The target is the NlpE N-terminal domain-containing protein from Moheibacter.

Target sequence: MKILYFMLLLSSISFAQKQISLEEIPQNFDKKVTICDKIYGSYIIKSNGMTLLNVGKSYPDNPLTLAIFEKDLKNFSYIPADFLPEKSFCVTGKLILYKDKPEIILKSEKDIQIIENSQK

Starting minibinder: SSAQEEYAQSILEDAEKASGGGGESASDQLEKYYYKENEAAPEKRKAQILRASLKWIRRHIKDPKTRLKMLMKMMMMFFDDYFFFFFLLL

Predicted structure:
Amino acid sequence: MKILYFMLLLSSISFAQKQISLEEIPQNFDKKVTICDKIYGSYIIKSNGMTLLNVGKSYPDNPLTLAIFEKDLKNFSYIPADFLPEKSFCVTGKLILYKDKPEIILKSEKDIQIIENSQK
Amino acid sequence: SSAQEEYAQSILEDAEKASGGGGESASDQLEKYYYKENEAAPEKRKAQILRASLKWIRRHIKDPKTRLKMLMKMMMMFFDDYFFFFFLLL
Repeated sequence: MKILYFMLLLSSISFAQKQISLEEIPQNFDKKVTICDKIYGSYIIKSNGMTLLNVGKSYPDNPLTLAIFEKDLKNFSYIPADFLPEKSFCVTGKLILYKDKPEIILKSEKDIQIIENSQK
Repeated sequence: SSAQEEYAQSILEDAEKASGGGGESASDQLEKYYYKENEAAPEKRKAQILRASLKWIRRHIKDPKTRLKMLMKMMMMFFDDYFFFFFLLL
């Protein structure tokens, strides 16, 4: 077995991570995932500066929440709570739980990509 | 929005319990609590995931056939990685 086969296998493994839909959230806790959807609203927690973004539906019916700690807001070139509502996007991050609700923590704008509206 | 503020206050209260209040900012305490809650021991984490997944399915999936399909997927995940005690006991 040549090292070439080993390198090809490693490349396949790296590419195996896959975009999931919101309906696939229950099968993917603790995994790094990519989810594409729409942000319907935002909220800034006054006491600690945390930003919450509602994915898929408005609060409290949203299937997923994106969270940004205050210290990480400097890593965005825009204000997430003002800019992201009504945007279509893809987020990549670890799917975690807080109070039995699915969340993804964003550390910088590199973790979220805005989807340009299609023209065709 | 008052419901979101109540949710936010419950998060802050949990962070204060975890940190012990040692001069850290509320933001730092909250971040530590978020990571601590997601680093539970393996058996507790599985139970937390199962509970959260069942709640999520009931809340967001309204079609009964789809709910059953998703419940079956959850049980198969436990077969692959963990035990199937729920099936044996049912």

Every structure and effect on binding below was computed from a model's assessment of the interface, not measured.

## Round 1

The binder mutations were Tyr34Asp + Arg51Gln. Tyr34, in helix 2, had packed against target Met50, Phe69, Tyr98, Glu103 and Ile105 and hydrogen-bonded to Glu103. Arg51, in helix 3, had formed a salt bridge with target Asp100.

The design ranked lower than the start, which remained the reference. Asp34 only grazed target Ile96 and Leu97, Gln51 had no stable contact, and the binder shifted position. A short carboxylate probably could not replace a ring on this largely hydrophobic patch, though the lost salt bridge may also have mattered.

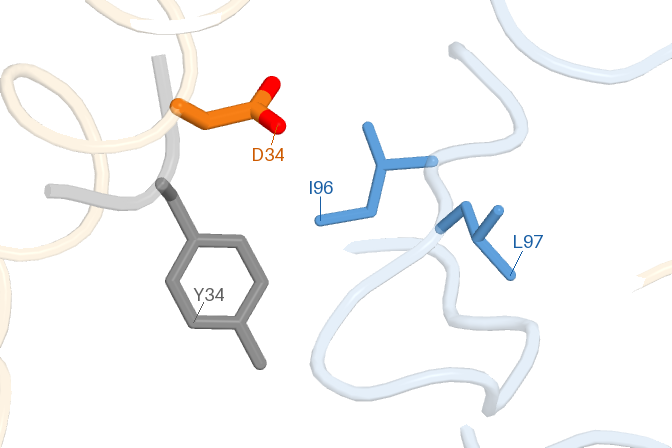
Tyr34Asp near target Ile96 and Leu97, with the old binder overlaid on the new pose, the old side chain gray, the new one orange and target residues blue. Throughout, dashed lines are the polar contacts of just the one model drawn; the text follows the consensus of the predictions, so the two can differ.

## Round 2

Glu5Met + Tyr33Phe changed helices 1 and 2. Glu5 had packed against and hydrogen-bonded to target Tyr43, while Tyr33 had rested on target Tyr98.

Predicted binding was essentially unchanged, and the reference stood. Met5 hardly reached target Tyr43, and Phe33 kept the ring contact. Neither the Glu5 hydrogen bond nor the Tyr33 hydroxyl appeared essential.

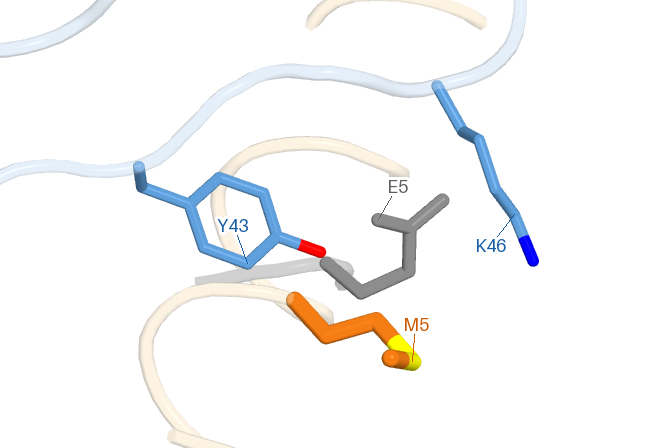
Glu5Met with target Tyr43 and Lys46.

## Round 3

Next came Ala8Trp + Ser10Val + Gln48Trp. In helix 1, Ala8 had packed against target Ile45, and Ser10 had brushed target Tyr98 and Lys99. Gln48, in helix 3, had skimmed target Leu97 and Asp100.

The predicted effect was negative, so the set was dropped. Trp8 reached target Ile45, Met50, Leu52 and Glu103, while Val10 and Trp48 contributed little contact. Binder Ala3 lost its backbone hydrogen bond to target Tyr59, and binder Tyr7 left target Leu52. The bulky indole at position 8 may have displaced its neighbors.

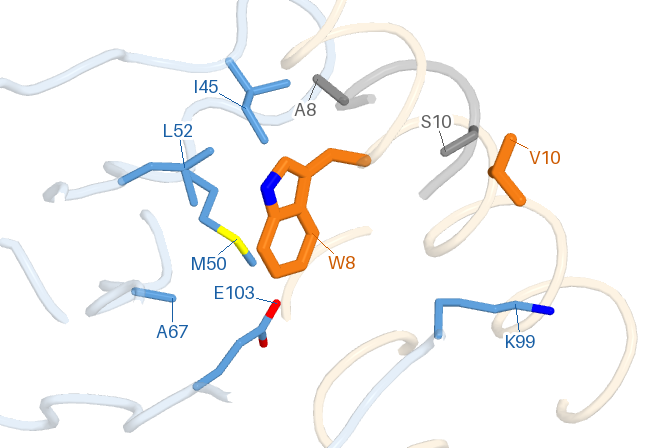
Ala8Trp and Ser10Val with target Ile45, Met50, Leu52, Ala67, Lys99 and Glu103.

## Round 4

This round tested Glu31Tyr + Ile49Ser. Glu31, in helix 2, had salt-bridged to target Lys71 and Lys107, despite nearby Asp72. Ile49, in helix 3, had packed against target Phe29.

By the model, this variant was less likely to bind, and it was set aside. Tyr31 lay against target Phe69 and Lys71 without the salt bridges. Ser49 still met target Phe29 but offered less nonpolar surface. Either loss could explain the result.

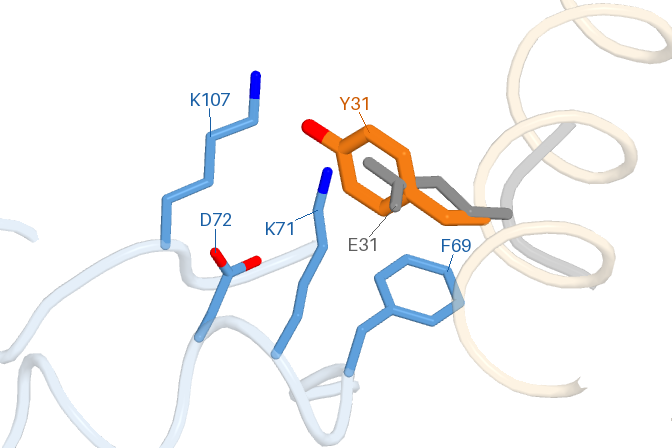
Glu31Tyr with target Phe69, Lys71, Asp72 and Lys107.

## Round 5

Leu30Tyr + Tyr33Ala both fell in helix 2, where Leu30 had contacted target Met50 and Phe69, and Tyr33 target Tyr98.

The ranking held level, leaving the reference in place. Tyr30 packed against target Asn48 instead, and Ala33 scarcely touched target Tyr98. Both positions seemed tolerant, unless the effects offset each other.

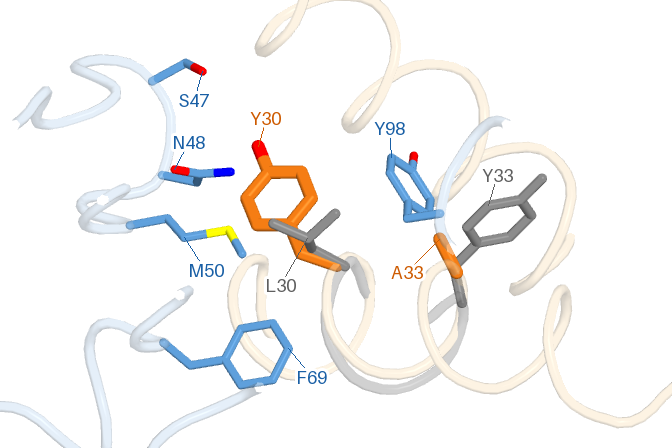
Leu30Tyr and Tyr33Ala with target Ser47, Asn48, Met50, Phe69 and Tyr98.

## Round 6

The mutations were Leu12Glu + Ala26Leu + Gln29Ala. Leu12, in helix 1, had grazed target Ser47. In helix 2, Ala26 had brushed target Asn48, and Gln29 had no lasting contact.

The combination was predicted to boost binding and became the reference. Glu12 packed against target Ile45 and Ser47 and hydrogen-bonded to Ser47. Leu26 covered target Ser47 and Asn48, while Ala29 stayed clear. Binder Ile11 gained target Ile45, though Ala3 lost its hydrogen bond. Closer engagement of this polar target loop was the likely benefit, but no mutation was tested alone.

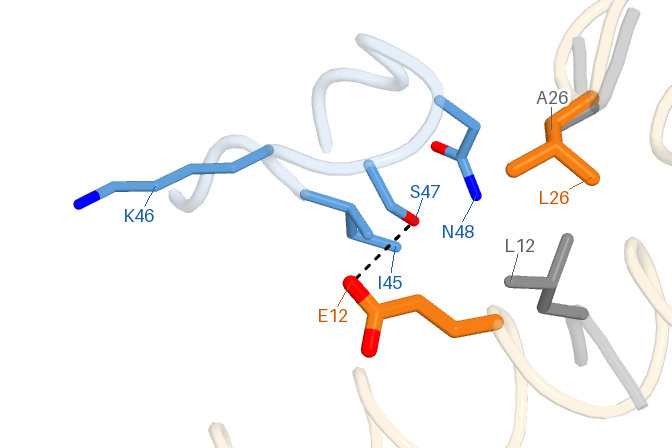
Leu12Glu and Ala26Leu with target Ile45, Lys46, Ser47 and Asn48.

## Round 7

Glu16Arg + Tyr33Lys introduced positive charge. Glu16, in helix 1, had no steady target partner, and Tyr33 had leaned on target Tyr98.

This design ranked higher, and both mutations were carried forward. Arg16 also lacked a partner, while Lys33 preserved the packing. Binder Glu37 gained a hydrogen bond to the backbone of target Lys99, and binder Ile11 left target Tyr98. These modest changes did not clearly explain the gain.

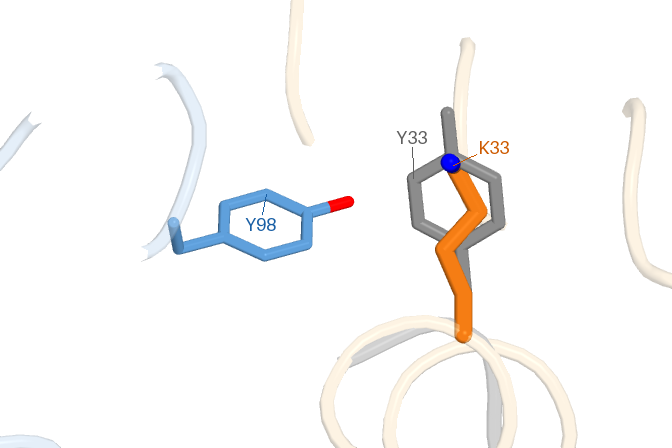
Tyr33Lys with target Tyr98.

## Round 8

In Ala3Glu + Met77Lys, the replaced residues had packed against target Tyr59 from helix 1 and target Gln27 from helix 4, respectively.

The predicted effect was neutral, and the round 7 reference stayed. Glu3 retained its contact, whereas Lys77 barely reached target Gln27. Binder Lys73 also left that residue, and the new Glu37 hydrogen bond disappeared, suggesting these contacts carried little weight.

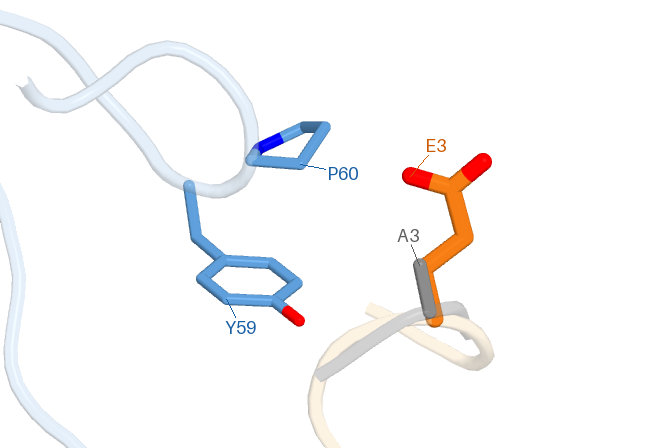
Ala3Glu with target Tyr59 and Pro60.

## Round 9

Ala8Ser + Ser10Lys + Asp14Glu all altered helix 1. Ala8 had sat against target Tyr43 and Ile45, and Ser10 had skimmed target Lys99. Asp14 had hydrogen-bonded to target Tyr98 and salt-bridged to Lys99.

The variant ranked far lower and was discarded. Ser8 added a hydrogen bond to target Tyr43, and Lys10 found no partner. Glu14 merely packed against target Lys99, losing both polar interactions, while binder Tyr7 lost its hydrogen bond to target Glu103. The longer acid may have spoiled a precise geometry, although the other mutations could share responsibility.

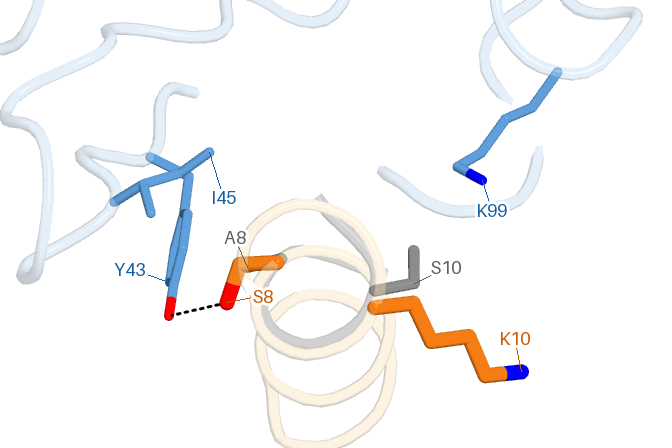
Ala8Ser and Ser10Lys with target Tyr43, Ile45 and Lys99.

## Round 10

The set was Ala3Pro + Arg45Leu + Ser53Lys. Ala3 had touched target Tyr59. In helix 3, Arg45 had salt-bridged to target Asp30, and Ser53 had hydrogen-bonded to the backbone of target Pro26.

These mutations were predicted to diminish binding sharply, and none was kept. Pro3 held its contact, Leu45 only brushed target Asp30, and Lys53 packed against target Pro26 and Phe29 without the hydrogen bond. The added packing apparently could not make up for the lost polar anchors, and proline may also have disturbed helix 1.

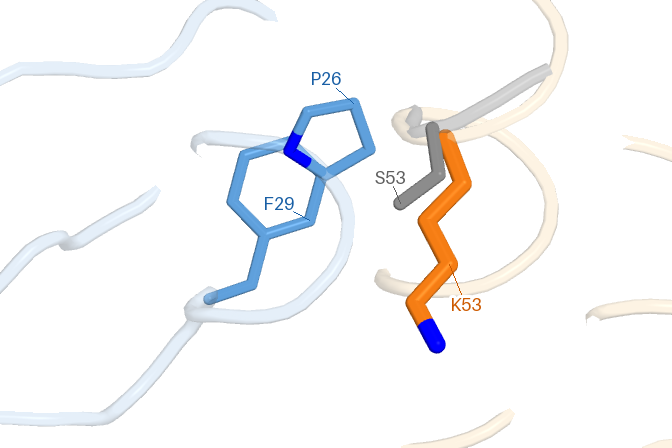
Ser53Lys with target Pro26 and Phe29.

## Round 11

Ala3Glu + Phe83Tyr combined the position beside target Tyr59 with a helix 5 residue that had no stable target contact.

By the model, binding was about as likely as before, so the reference was retained. Glu3 packed as alanine had, and Tyr83 remained off the interface. Binder Glu37 again lost its hydrogen bond at no evident cost.

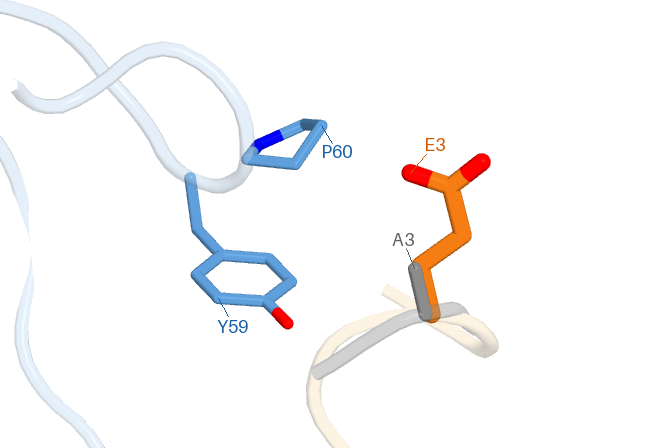
Ala3Glu beside target Tyr59 and Pro60.

## Round 12

This round tried Ala3Glu + Ser19Ala. Ala3 had rested on target Tyr59, while Ser19, in a binder loop, had no regular partner.

The design ranked alongside the reference and did not replace it. Glu3 still met target Tyr59 and Ala19 made no contact, so the interface was effectively the same.

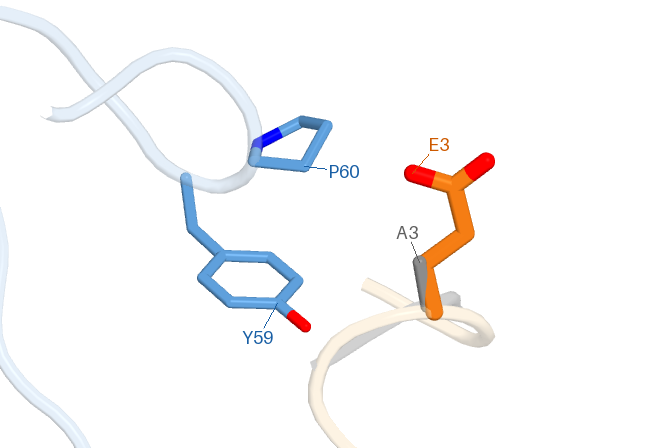
Ala3Glu shown with target Tyr59 and Pro60.

## Round 13

Glu12Lys + Met70Ala came next. Glu12 had packed against target Ile45 and Ser47 and hydrogen-bonded to the latter. Met70, in helix 4, had lain against target Glu23 and Pro26.

The model judged binding less likely, and the pair was dropped. Lys12 kept only the packing on target Ser47, and Ala70 just grazed target Gln27. Both the lost hydrogen bond and the lost methionine packing were plausible causes.

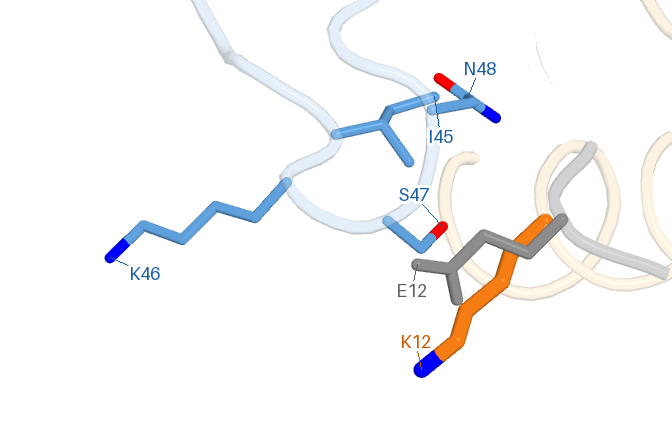
Glu12Lys with target Ile45, Lys46, Ser47 and Asn48.

## Round 14

Glu12Met + Met77Ser replaced the hydrogen-bond partner of target Ser47 and the helix 4 residue resting on target Gln27.

The predicted effect was negative, and the reference was unchanged. Met12 packed against target Ile45 and Ser47 without hydrogen bonding, and Ser77 lost contact. Binder Leu26 left target Ser47, and binder Leu30 left target Met50. Since position 77 had tolerated lysine, losing Glu12 seemed the likelier cause.

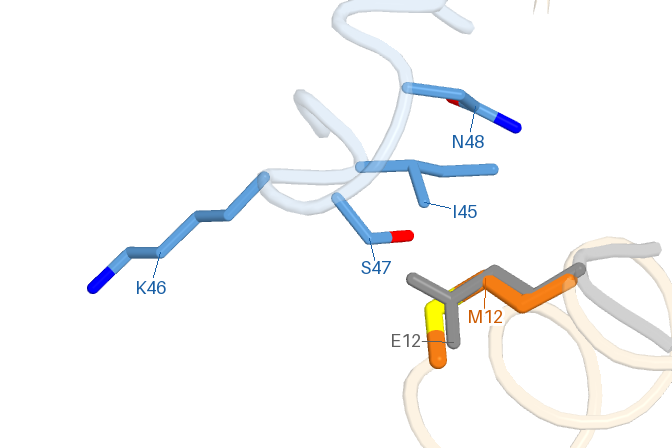
Glu12Met with target Ile45, Lys46, Ser47 and Asn48.

## Round 15

The pair was Glu5Leu + Met77Gln. Glu5 had packed against target Tyr43, and Met77 against target Gln27.

Predicted binding hardly moved, and neither mutation was adopted. Both new side chains only skimmed those partners, further suggesting that these contacts were dispensable.

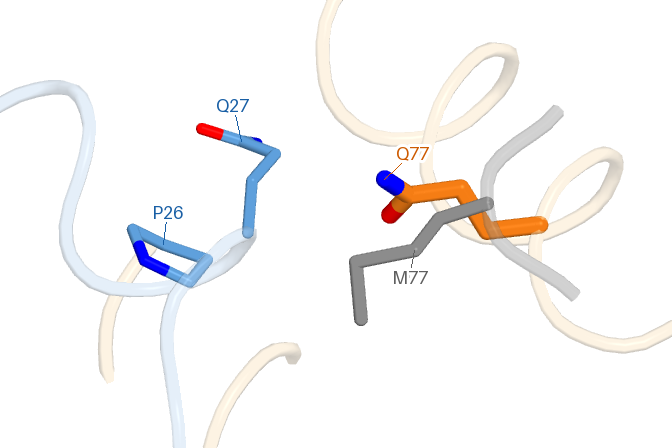
Met77Gln with target Pro26 and Gln27.

## Round 16

Ala15Pro + Ile49Val + Ile61Thr touched helix 1, helix 3 and a loop. Ala15 had brushed target Asn48, Ile49 had packed against target Phe29, and Ile61 had grazed target Glu23.

The model made this variant much less likely to bind, and it was abandoned. Val49 kept its contact, while Pro15 and Thr61 had none. Binder Asp14 lost its bonds to target Tyr98 and Lys99, and binder Tyr7 left Lys99. Proline probably distorted helix 1 next to Asp14, echoing the losses of round 9.

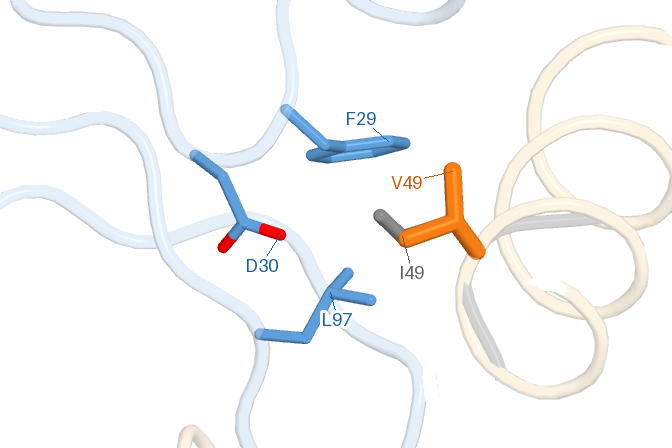
Ile49Val with target Phe29, Asp30 and Leu97.

## Round 17

Ser27Thr + Tyr35Trp changed helix 2. Ser27 had lightly touched target Asn48, Phe69, Glu70 and Lys71, and Tyr35 had hydrogen-bonded to target Lys107.

The design ranked lower and was not kept. Thr27 hydrogen-bonded to the backbone of target Asn48 and packed against Phe69 and Lys71, but Trp35 only brushed target Lys94. Binder Leu26 and Leu30 lost target Ser47 and Met50, respectively. Those losses, or the missing tyrosine hydroxyl, may have outweighed the new contacts.

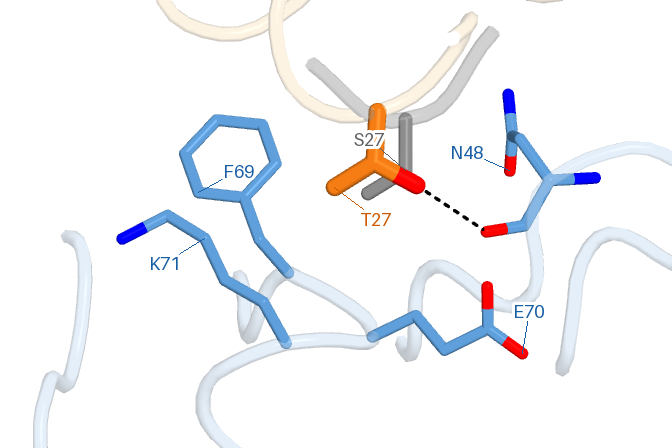
Ser27Thr with target Asn48, Phe69, Glu70 and Lys71.

## What the predictions favored

The best design came from round 7 and carried Leu12Glu + Glu16Arg + Ala26Leu + Gln29Ala + Tyr33Lys. It ranked far higher than the start, with a confidently predicted interface.

Final minibinder: SSAQEEYAQSIEEDARKASGGGGESLSDALEKKYYKENEAAPEKRKAQILRASLKWIRRHIKDPKTRLKMLMKMMMMFFDDYFFFFFLLL

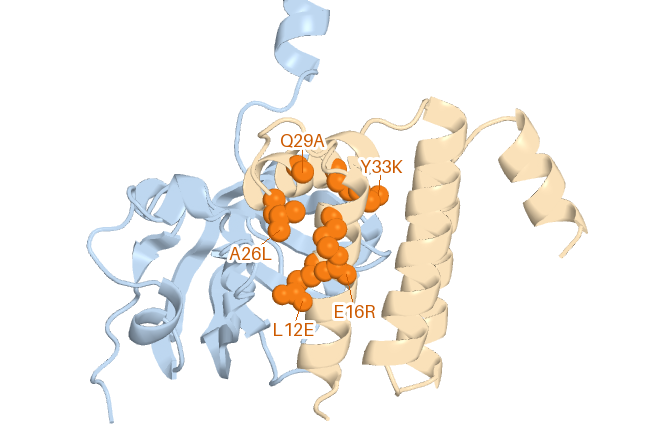
The final complex, with the target pale blue, the binder pale orange and side chains differing from the start as orange spheres.

The predictions favored aromatic anchors surrounded by well-matched polar contacts, though the evidence came from combined mutations. Binder Tyr34 covered target Met50, Phe69, Tyr98 and Ile105 and, like binder Tyr7, hydrogen-bonded to target Glu103. Binder Trp56 lay among target Leu22, Ile25, Pro26, Pro63 and Pro102. Neither Tyr7 nor Trp56 was varied.

The preferred binder acids were Glu12 for target Ser47, the short Asp14 for target Tyr98 and Lys99, and Glu31 for target Lys71 and Lys107. Basic binder residues Arg45, Arg51, Lys55 and Arg59 matched target Asp30, Asp100 and Asp61. Hydroxyls suited binder positions 35 and 53, facing target Lys107 and the Pro26 backbone. Nonpolar packing came from binder Ala8, Leu26, Ile49 and Met70, while positions 5, 33 and 77 tolerated varied side chains.

The predictions argued against proline within helix 1, bulk at position 8, a small acid at position 34, and giving up salt bridges or the hydrogen bonds at positions 12, 14, 35 and 53 for packing alone.